# Minibinder mutations against an SbtR-like C-terminal domain protein

The target was the transcriptional regulator SbtR-like C-terminal domain-containing protein from Actinomycetes.

Target sequence: MAPSPCFATREALVDALAVWVTQRFAAAVEAAHPDTAPPLVALYQTTANVLGVKVGWGFAMSQATSADPEVARVHGEVRDTCERLFRRARDAGVLRADVDIAWTRRVYYALIHEAAQNRDEKDADALATLVVDTLLRGAGTPHPDRL

Starting binder: SMSKREQKNFFKDQYNALKEALRDLGVSEKGVKEFDQKVKDFLESKGVDVSDPSLTTEQLISKAVDQFNDKELGELYYGQLDAFLEVYKENQ

This is the structural model for those sequences.
């Protein structure tokens, strides 16, 4: 039989899970094609994917639970992917030209955290709509013909 | 500190992540069902009534979080990890 991982202790399991959940969270982000899809589509799809994946607690806690360099590397990749998406959205006029990308990402993370608390009440697509619409009202380009 | 709503989501996400990890490690659906039963057995051992067949394990976890103090919440965290370890060991 091929060798399988051995979890000699709870701590070993926690370390392996931190890597595993971090990688699965990143895969949900990448499935939305955040570097290539149209920015608004990518915003909604990324948001729906991360709200639908059942490893959000593990991703949020993974750096606190494991020192494995892979955890930190993937967290950095997710952050960088998110900020590249916001830069594309700004360049496309979806976000205002004067937005602070890092601040917008931090607000987006906070909105996702709040939306995740309502997953029993609304499906992931409805929550993603709420998150992205809320974000765009604060950082979106005003549309004059809507006044 | 986390609100009760945040705590419920945390422990439900732990439960679901552990189930998916067992599947990724090649544990059969029978083994995943054994994991589910061990989580229910743990909840029962801590005084949660698990007898209502209409409640999912996620709903039972939510019920447990409403009842549990901080010590018992810590025990739930490790109880789910121990259930995973027992099932994984049995399926090697």

All structures and binding effects described here were computed by a prediction model, and none was measured in a laboratory.

## Round 1: A17I, D24E

In the binder's first helix, A17 touched target V55, while D24 hydrogen-bonded to target W20 and formed a salt bridge with R24. When both mutations were introduced, we saw tighter predicted binding, and this design replaced the start as the reference, the best so far.

I17 reached target W20, V21, V55 and G56. E24 lay against W20 without either polar bond. Added nonpolar contact may have helped, though the mutations were not tested separately.

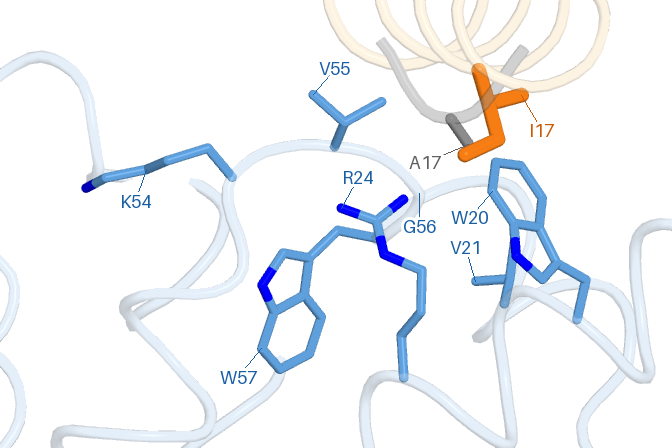
A17I, with the old side chain gray, the new one orange, and target residues including W20, V21 and V55 blue. Only one of the repeated predictions is pictured each time, with dashes for its possible hydrogen bonds; the text counts only contacts that most of the models share.

## Round 2: L85K

L85, in the binder's fourth helix, rested against target F7, R10 and L13. With L85K in place, the binder was predicted to bind far less readily. No reliable complex emerged, probably because lysine put a charge into a nonpolar patch beside an arginine.

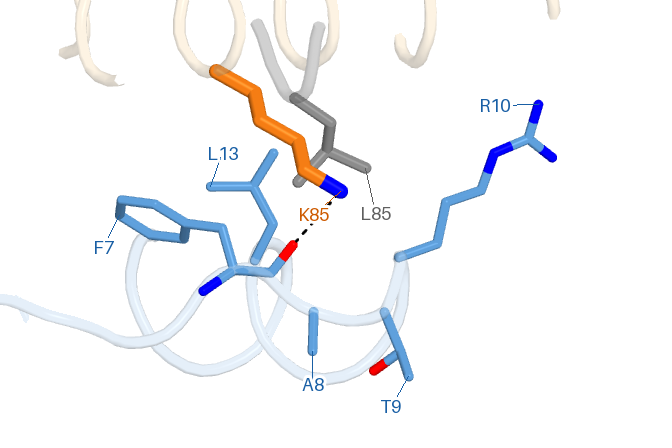
L85K beside target F7, R10 and L13.

## Round 3: F10Y, L18K, Y78R

Binder F10, L18 and Y78 touched target G58, L17 and R10, respectively. Once all three were mutated, modelled recognition deteriorated sharply. The binder could not be placed with confidence. Burial of K18, or repulsion between R78 and target R10, could have been responsible.

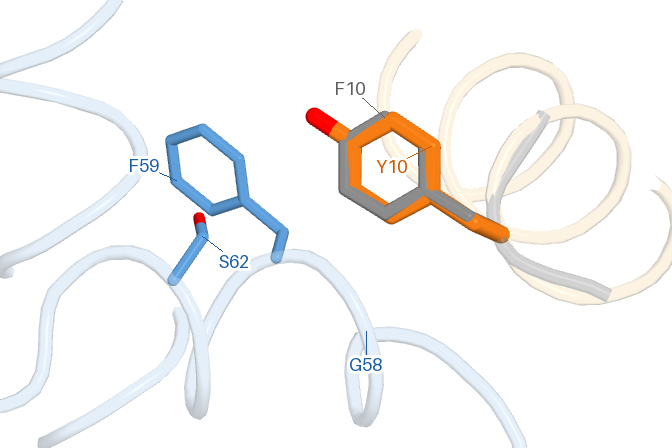
F10Y, overlaid on the reference pose, near target G58, F59 and S62.

## Round 4: E6S, Y88K

Binder E6, in the first helix, grazed target Q117. Y88, in the fourth, lay against target P5 and F7 and hydrogen-bonded to the P5 backbone. Introducing E6S and Y88K gave much looser predicted binding. Without a trustworthy pose, contacts could not explain the loss.

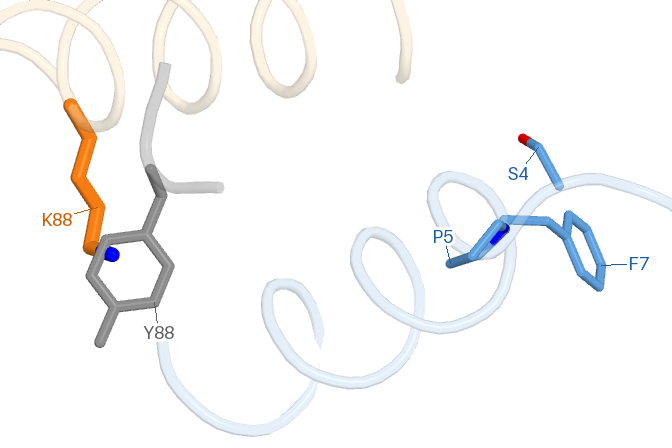
Y88K beside target S4, P5 and F7.

## Round 5: I17A, A21F, E72Q

Binder I17 touched target W20, V21, V55 and G56, A21 touched only W20, and E72 had no stable partner. Carrying these mutations, the binder was expected to bind more readily, and it became the reference.

F21 nestled among target F7, L13, A16, L17 and W20, the restored A17 met V55 and F59, and Q72 remained unengaged. Filling that hydrophobic pocket was the likeliest benefit, although A21F was never tested alone.

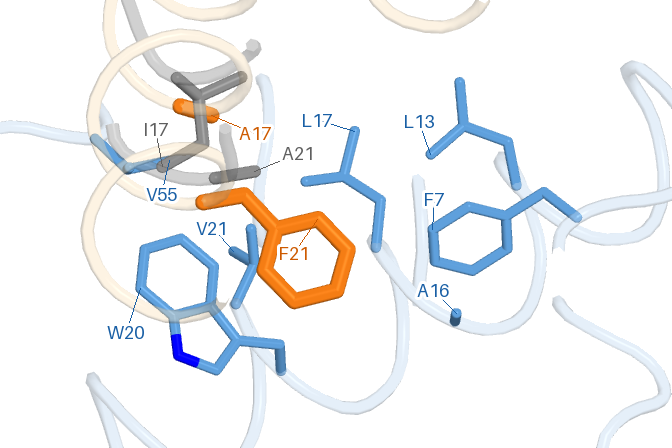
I17A and A21F with target F7, L13, L17, W20 and V55.

## Round 6: D13P, D82E

Binder D13 hydrogen-bonded to the target's G56 backbone, touched F59 and paired with R119, while binder D82 paired with target R10. After both were mutated, predicted recognition deteriorated. P13 kept only the F59 contact, whereas E82 retained its salt bridge. Proline plausibly hurt by removing polar bonds and straining the helix.

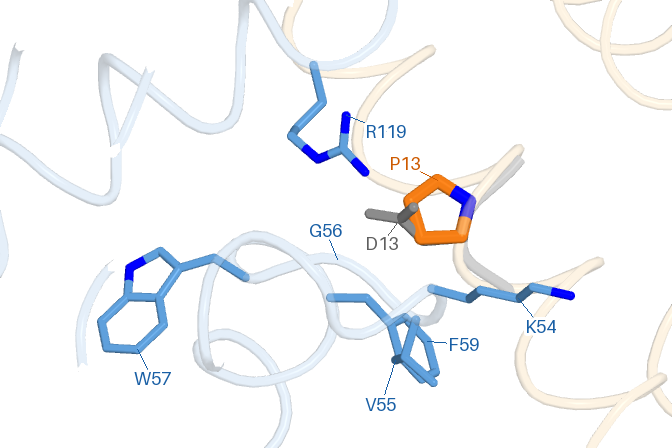
D13P near target G56, F59 and R119.

## Round 7: Y88H

Binder Y88 still held target P5 and F7. On introducing histidine, we saw roughly steady predicted binding, and the reference stayed. H88 leaned on target C6 and F7 without the P5 hydrogen bond, suggesting that bond was dispensable.

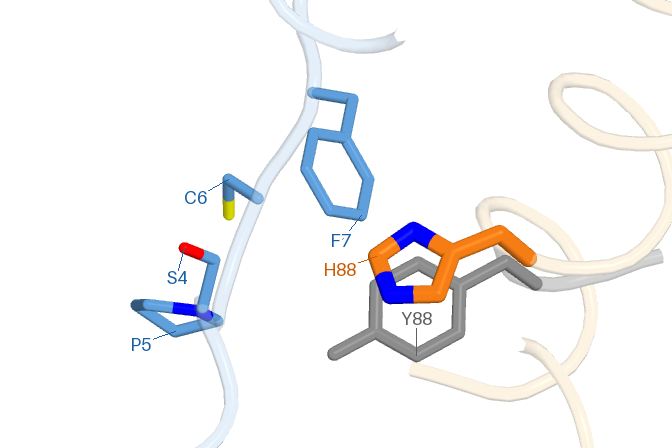
Y88H beside target P5, C6 and F7.

## Round 8: K12Y, A17I, F84V

Binder K12 formed a salt bridge with target D120, A17 touched target V55 and F59, and F84 touched target F7 and L13. The mutated binder was predicted to bind less readily.

Y12 traded the bridge for contact with target R119, and V84 lost F7. I17 regained target W20 and V21. Since it had appeared in an earlier improvement, the other losses, or crowding beside binder F21, seemed likelier causes than isoleucine itself.

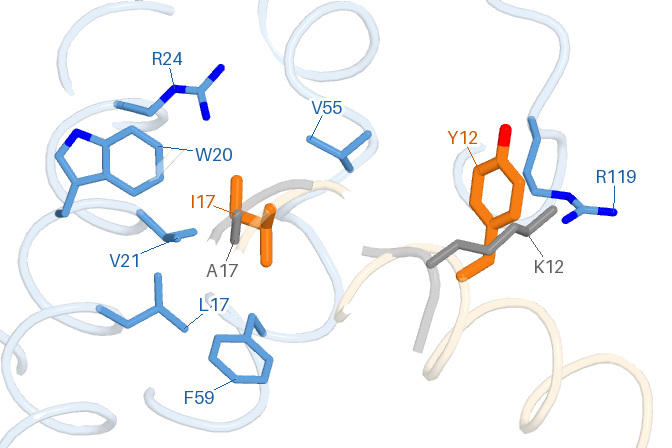
A17I and K12Y with target W20, V21, V55 and R119.

## Round 9: K12E, D13L

Binder K12 and D13 paired with target D120 and R119, and D13 also bonded to the G56 backbone. Once both were replaced, modelled recognition deteriorated. E12 found no lasting partner, and L13 of the binder touched only target F59. As in round 6, lost polar bonds were a likely cause.

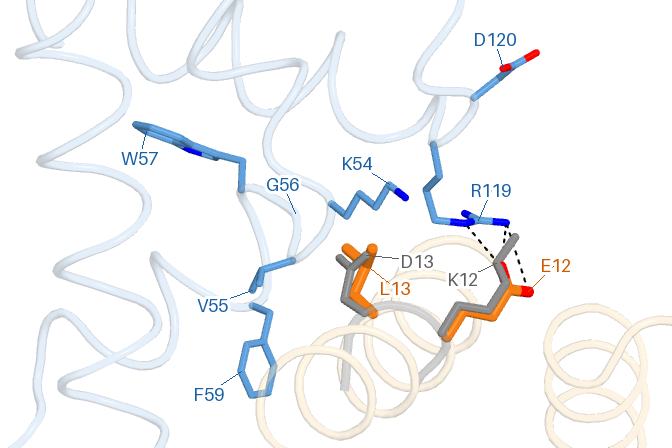
D13L and K12E near target G56, F59, R119 and D120.

## Round 10: Y88E

This mutation removed the binder's ring from beside target P5 and F7. Its introduction left predicted binding about level, so the reference was kept. E88 touched target C6 and F7 and hydrogen-bonded to the F7 backbone. An aromatic ring was apparently unnecessary here.

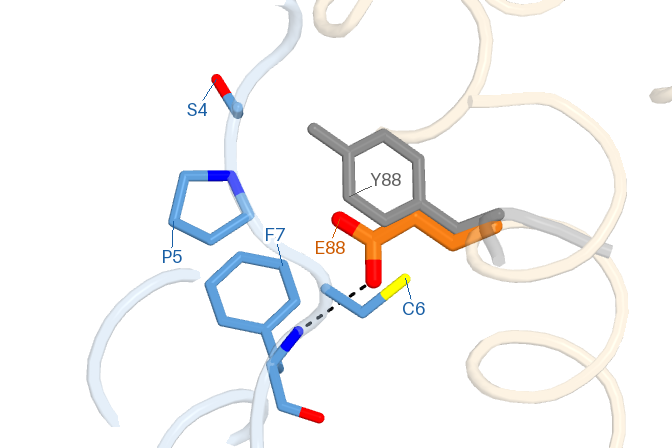
Y88E beside target P5, C6 and F7.

## Round 11: E6K, F84L, Y88L

Binder E6 hydrogen-bonded to target H113, F84 touched target F7 and L13, and Y88 held P5 and F7. With all three changed, the binder was expected to bind less readily. K6 merely brushed target H113 and Q117, L84 kept only L13, and L88 only F7. Several small losses may have added up.

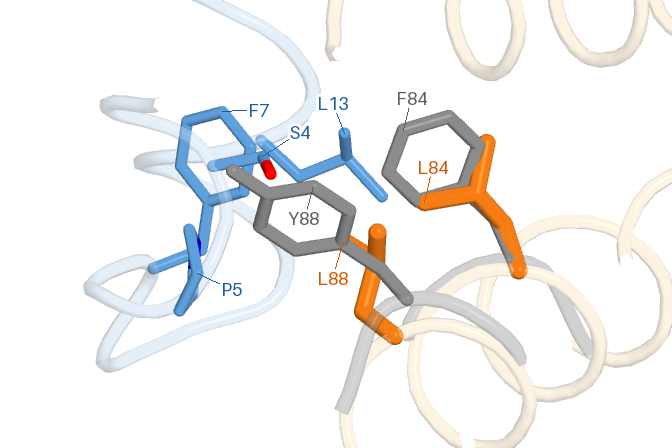
Y88L and F84L with target P5, F7 and L13.

## Round 12: E24S, Y78N

Binder E24 rested on target W20, and Y78 on target R10. After these mutations, predicted recognition continued essentially unaltered, and neither was kept. S24 hydrogen-bonded to W20 and N78 still reached R10, so neither position seemed to need bulk.

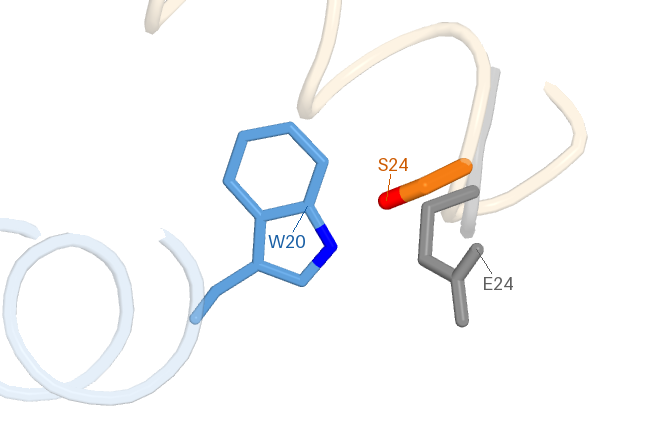
E24S beside target W20.

## Round 13: Q14L

Q14, in the binder's first helix, touched target F59. Introducing leucine gave tighter predicted binding and a new reference.

L14 stayed against F59, presumably suiting the ring better than a polar amide had. Nearby, binder D13 gained hydrogen bonds to the backbone of target G58 and F59 while losing its bridge to R119, which may have seated the helix better.

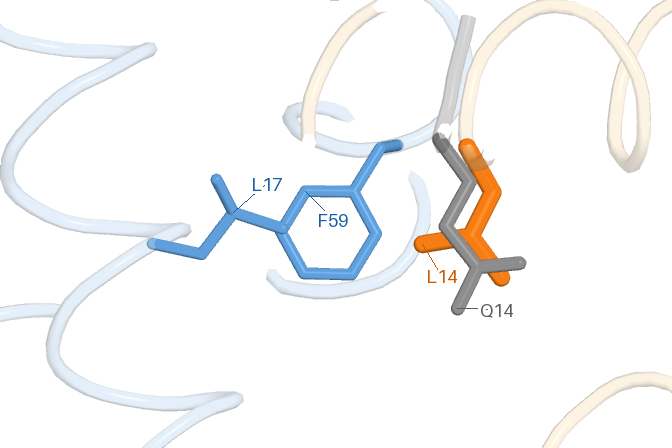
Q14L near target L17 and F59.

## Round 14: D70P

Binder D70, in the fourth helix, made no persistent target contact. With proline there, the binder was predicted to bind much as before, and the reference stood. P70 was equally unengaged, which probably explained the indifference.

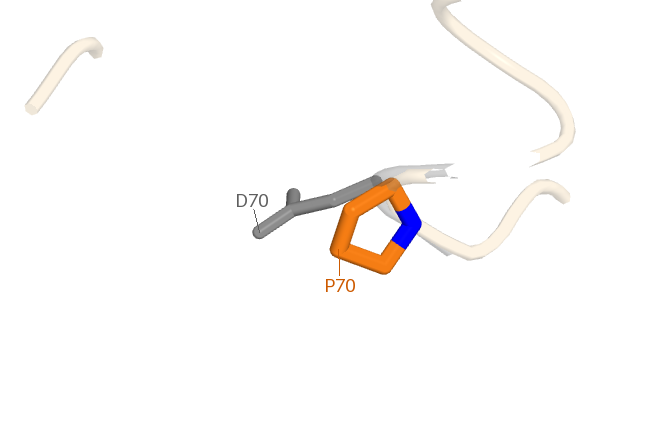
D70P, with no target residue close enough to draw.

## Round 15: F10Q, F21H

Binder F10 lay against target G58 and F59, and F21 filled the hydrophobic pocket. Once both were mutated, modelled recognition deteriorated greatly.

Q10 only skimmed target G58 and S62. H21 kept target L17 and W20 but lost F7, L13 and A16, and binder D13 lost backbone bonds to G56 and F59. Polar side chains seemed poor substitutes at one or both sites.

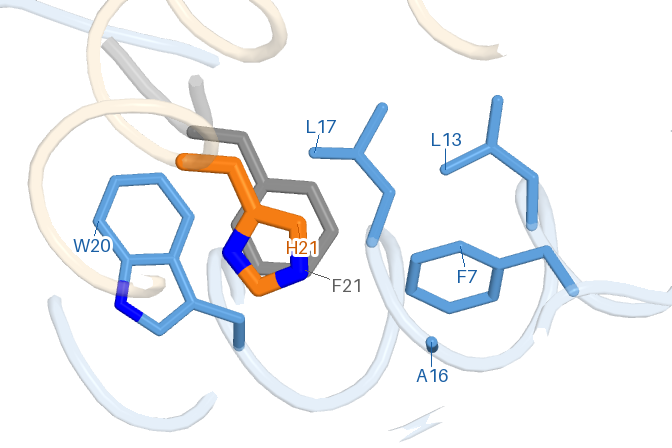
F21H among target F7, L13, A16, L17 and W20.

## Round 16: D13E, F21W, E24Y

Binder D13 bonded to the backbone of target G56, G58 and F59, F21 occupied the pocket, and E24 touched target W20. With the three larger residues introduced, we saw looser predicted binding.

E13 lost the G56 hydrogen bond, while W21 and Y24 kept their predecessors' partners. Binder F10, N16 and A17 also shed contacts, so extra bulk may have shifted the helix.

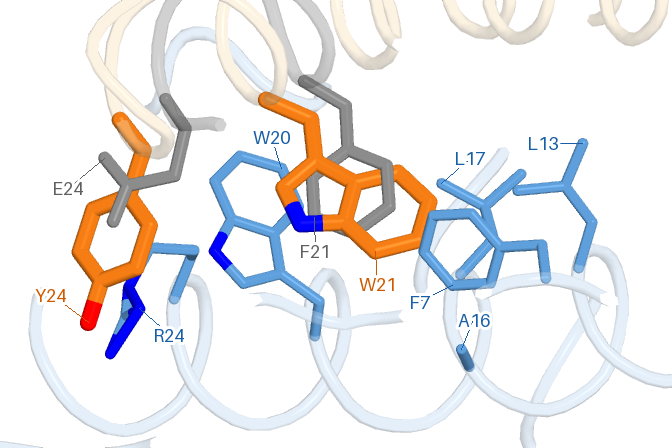
F21W and E24Y with target F7, L17, W20 and R24.

## Round 17: L18V, E24V, L81A

Binder L18 touched target L17, E24 touched W20, and L81 lay against target R10, L13 and V14. So mutated, the binder was predicted to bind less readily. V24 still met W20, but V18 and A81 scarcely reached the target, suggesting that the shorter side chains left gaps.

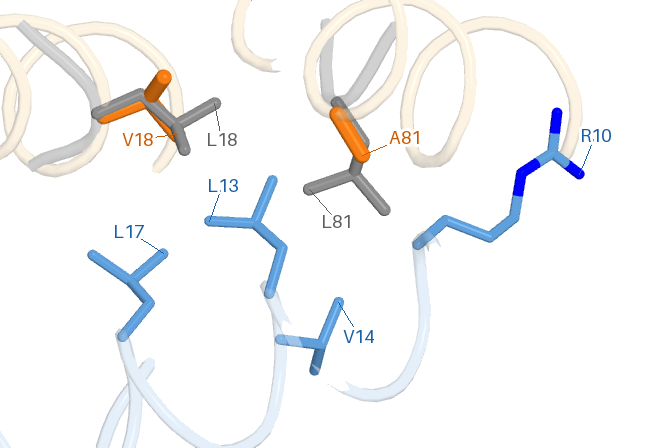
L81A and L18V with target R10, L13, V14 and L17.

## The resulting design: Q14L, A21F, D24E, E72Q

The round 13 reference was the best overall, with far better predicted binding than the start.

Final binder: SMSKREQKNFFKDLYNALKEFLRELGVSEKGVKEFDQKVKDFLESKGVDVSDPSLTTEQLISKAVDQFNDKQLGELYYGQLDAFLEVYKENQ

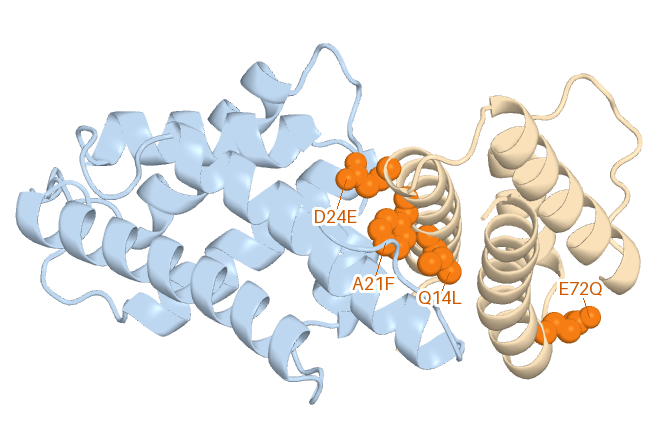
The final complex, with the target pale blue, the binder pale orange and side chains that differ from the start as orange spheres.

## What this target wants

The predictions favored a hydrophobic binder face over target F7, L13, V14, L17 and W20. It comprised phenylalanines at binder positions 21 and 84 and leucines at 18, 81 and 85. Around target F59, they favored binder F10 and L14, with D13 hydrogen-bonding to the target backbone. Binder R5, E20 and D82 added salt bridges to target E114, R24 and R10. Of these positions, only 14 and 85 were tested alone.

Binder positions 24 and 70 tolerated change, 78 accepted asparagine, and 88 accepted histidine or glutamate. The predictions disfavored lysine at 85 and, in combined mutations, charged, polar or smaller residues on the hydrophobic face, tryptophan at 21, and replacements for D13.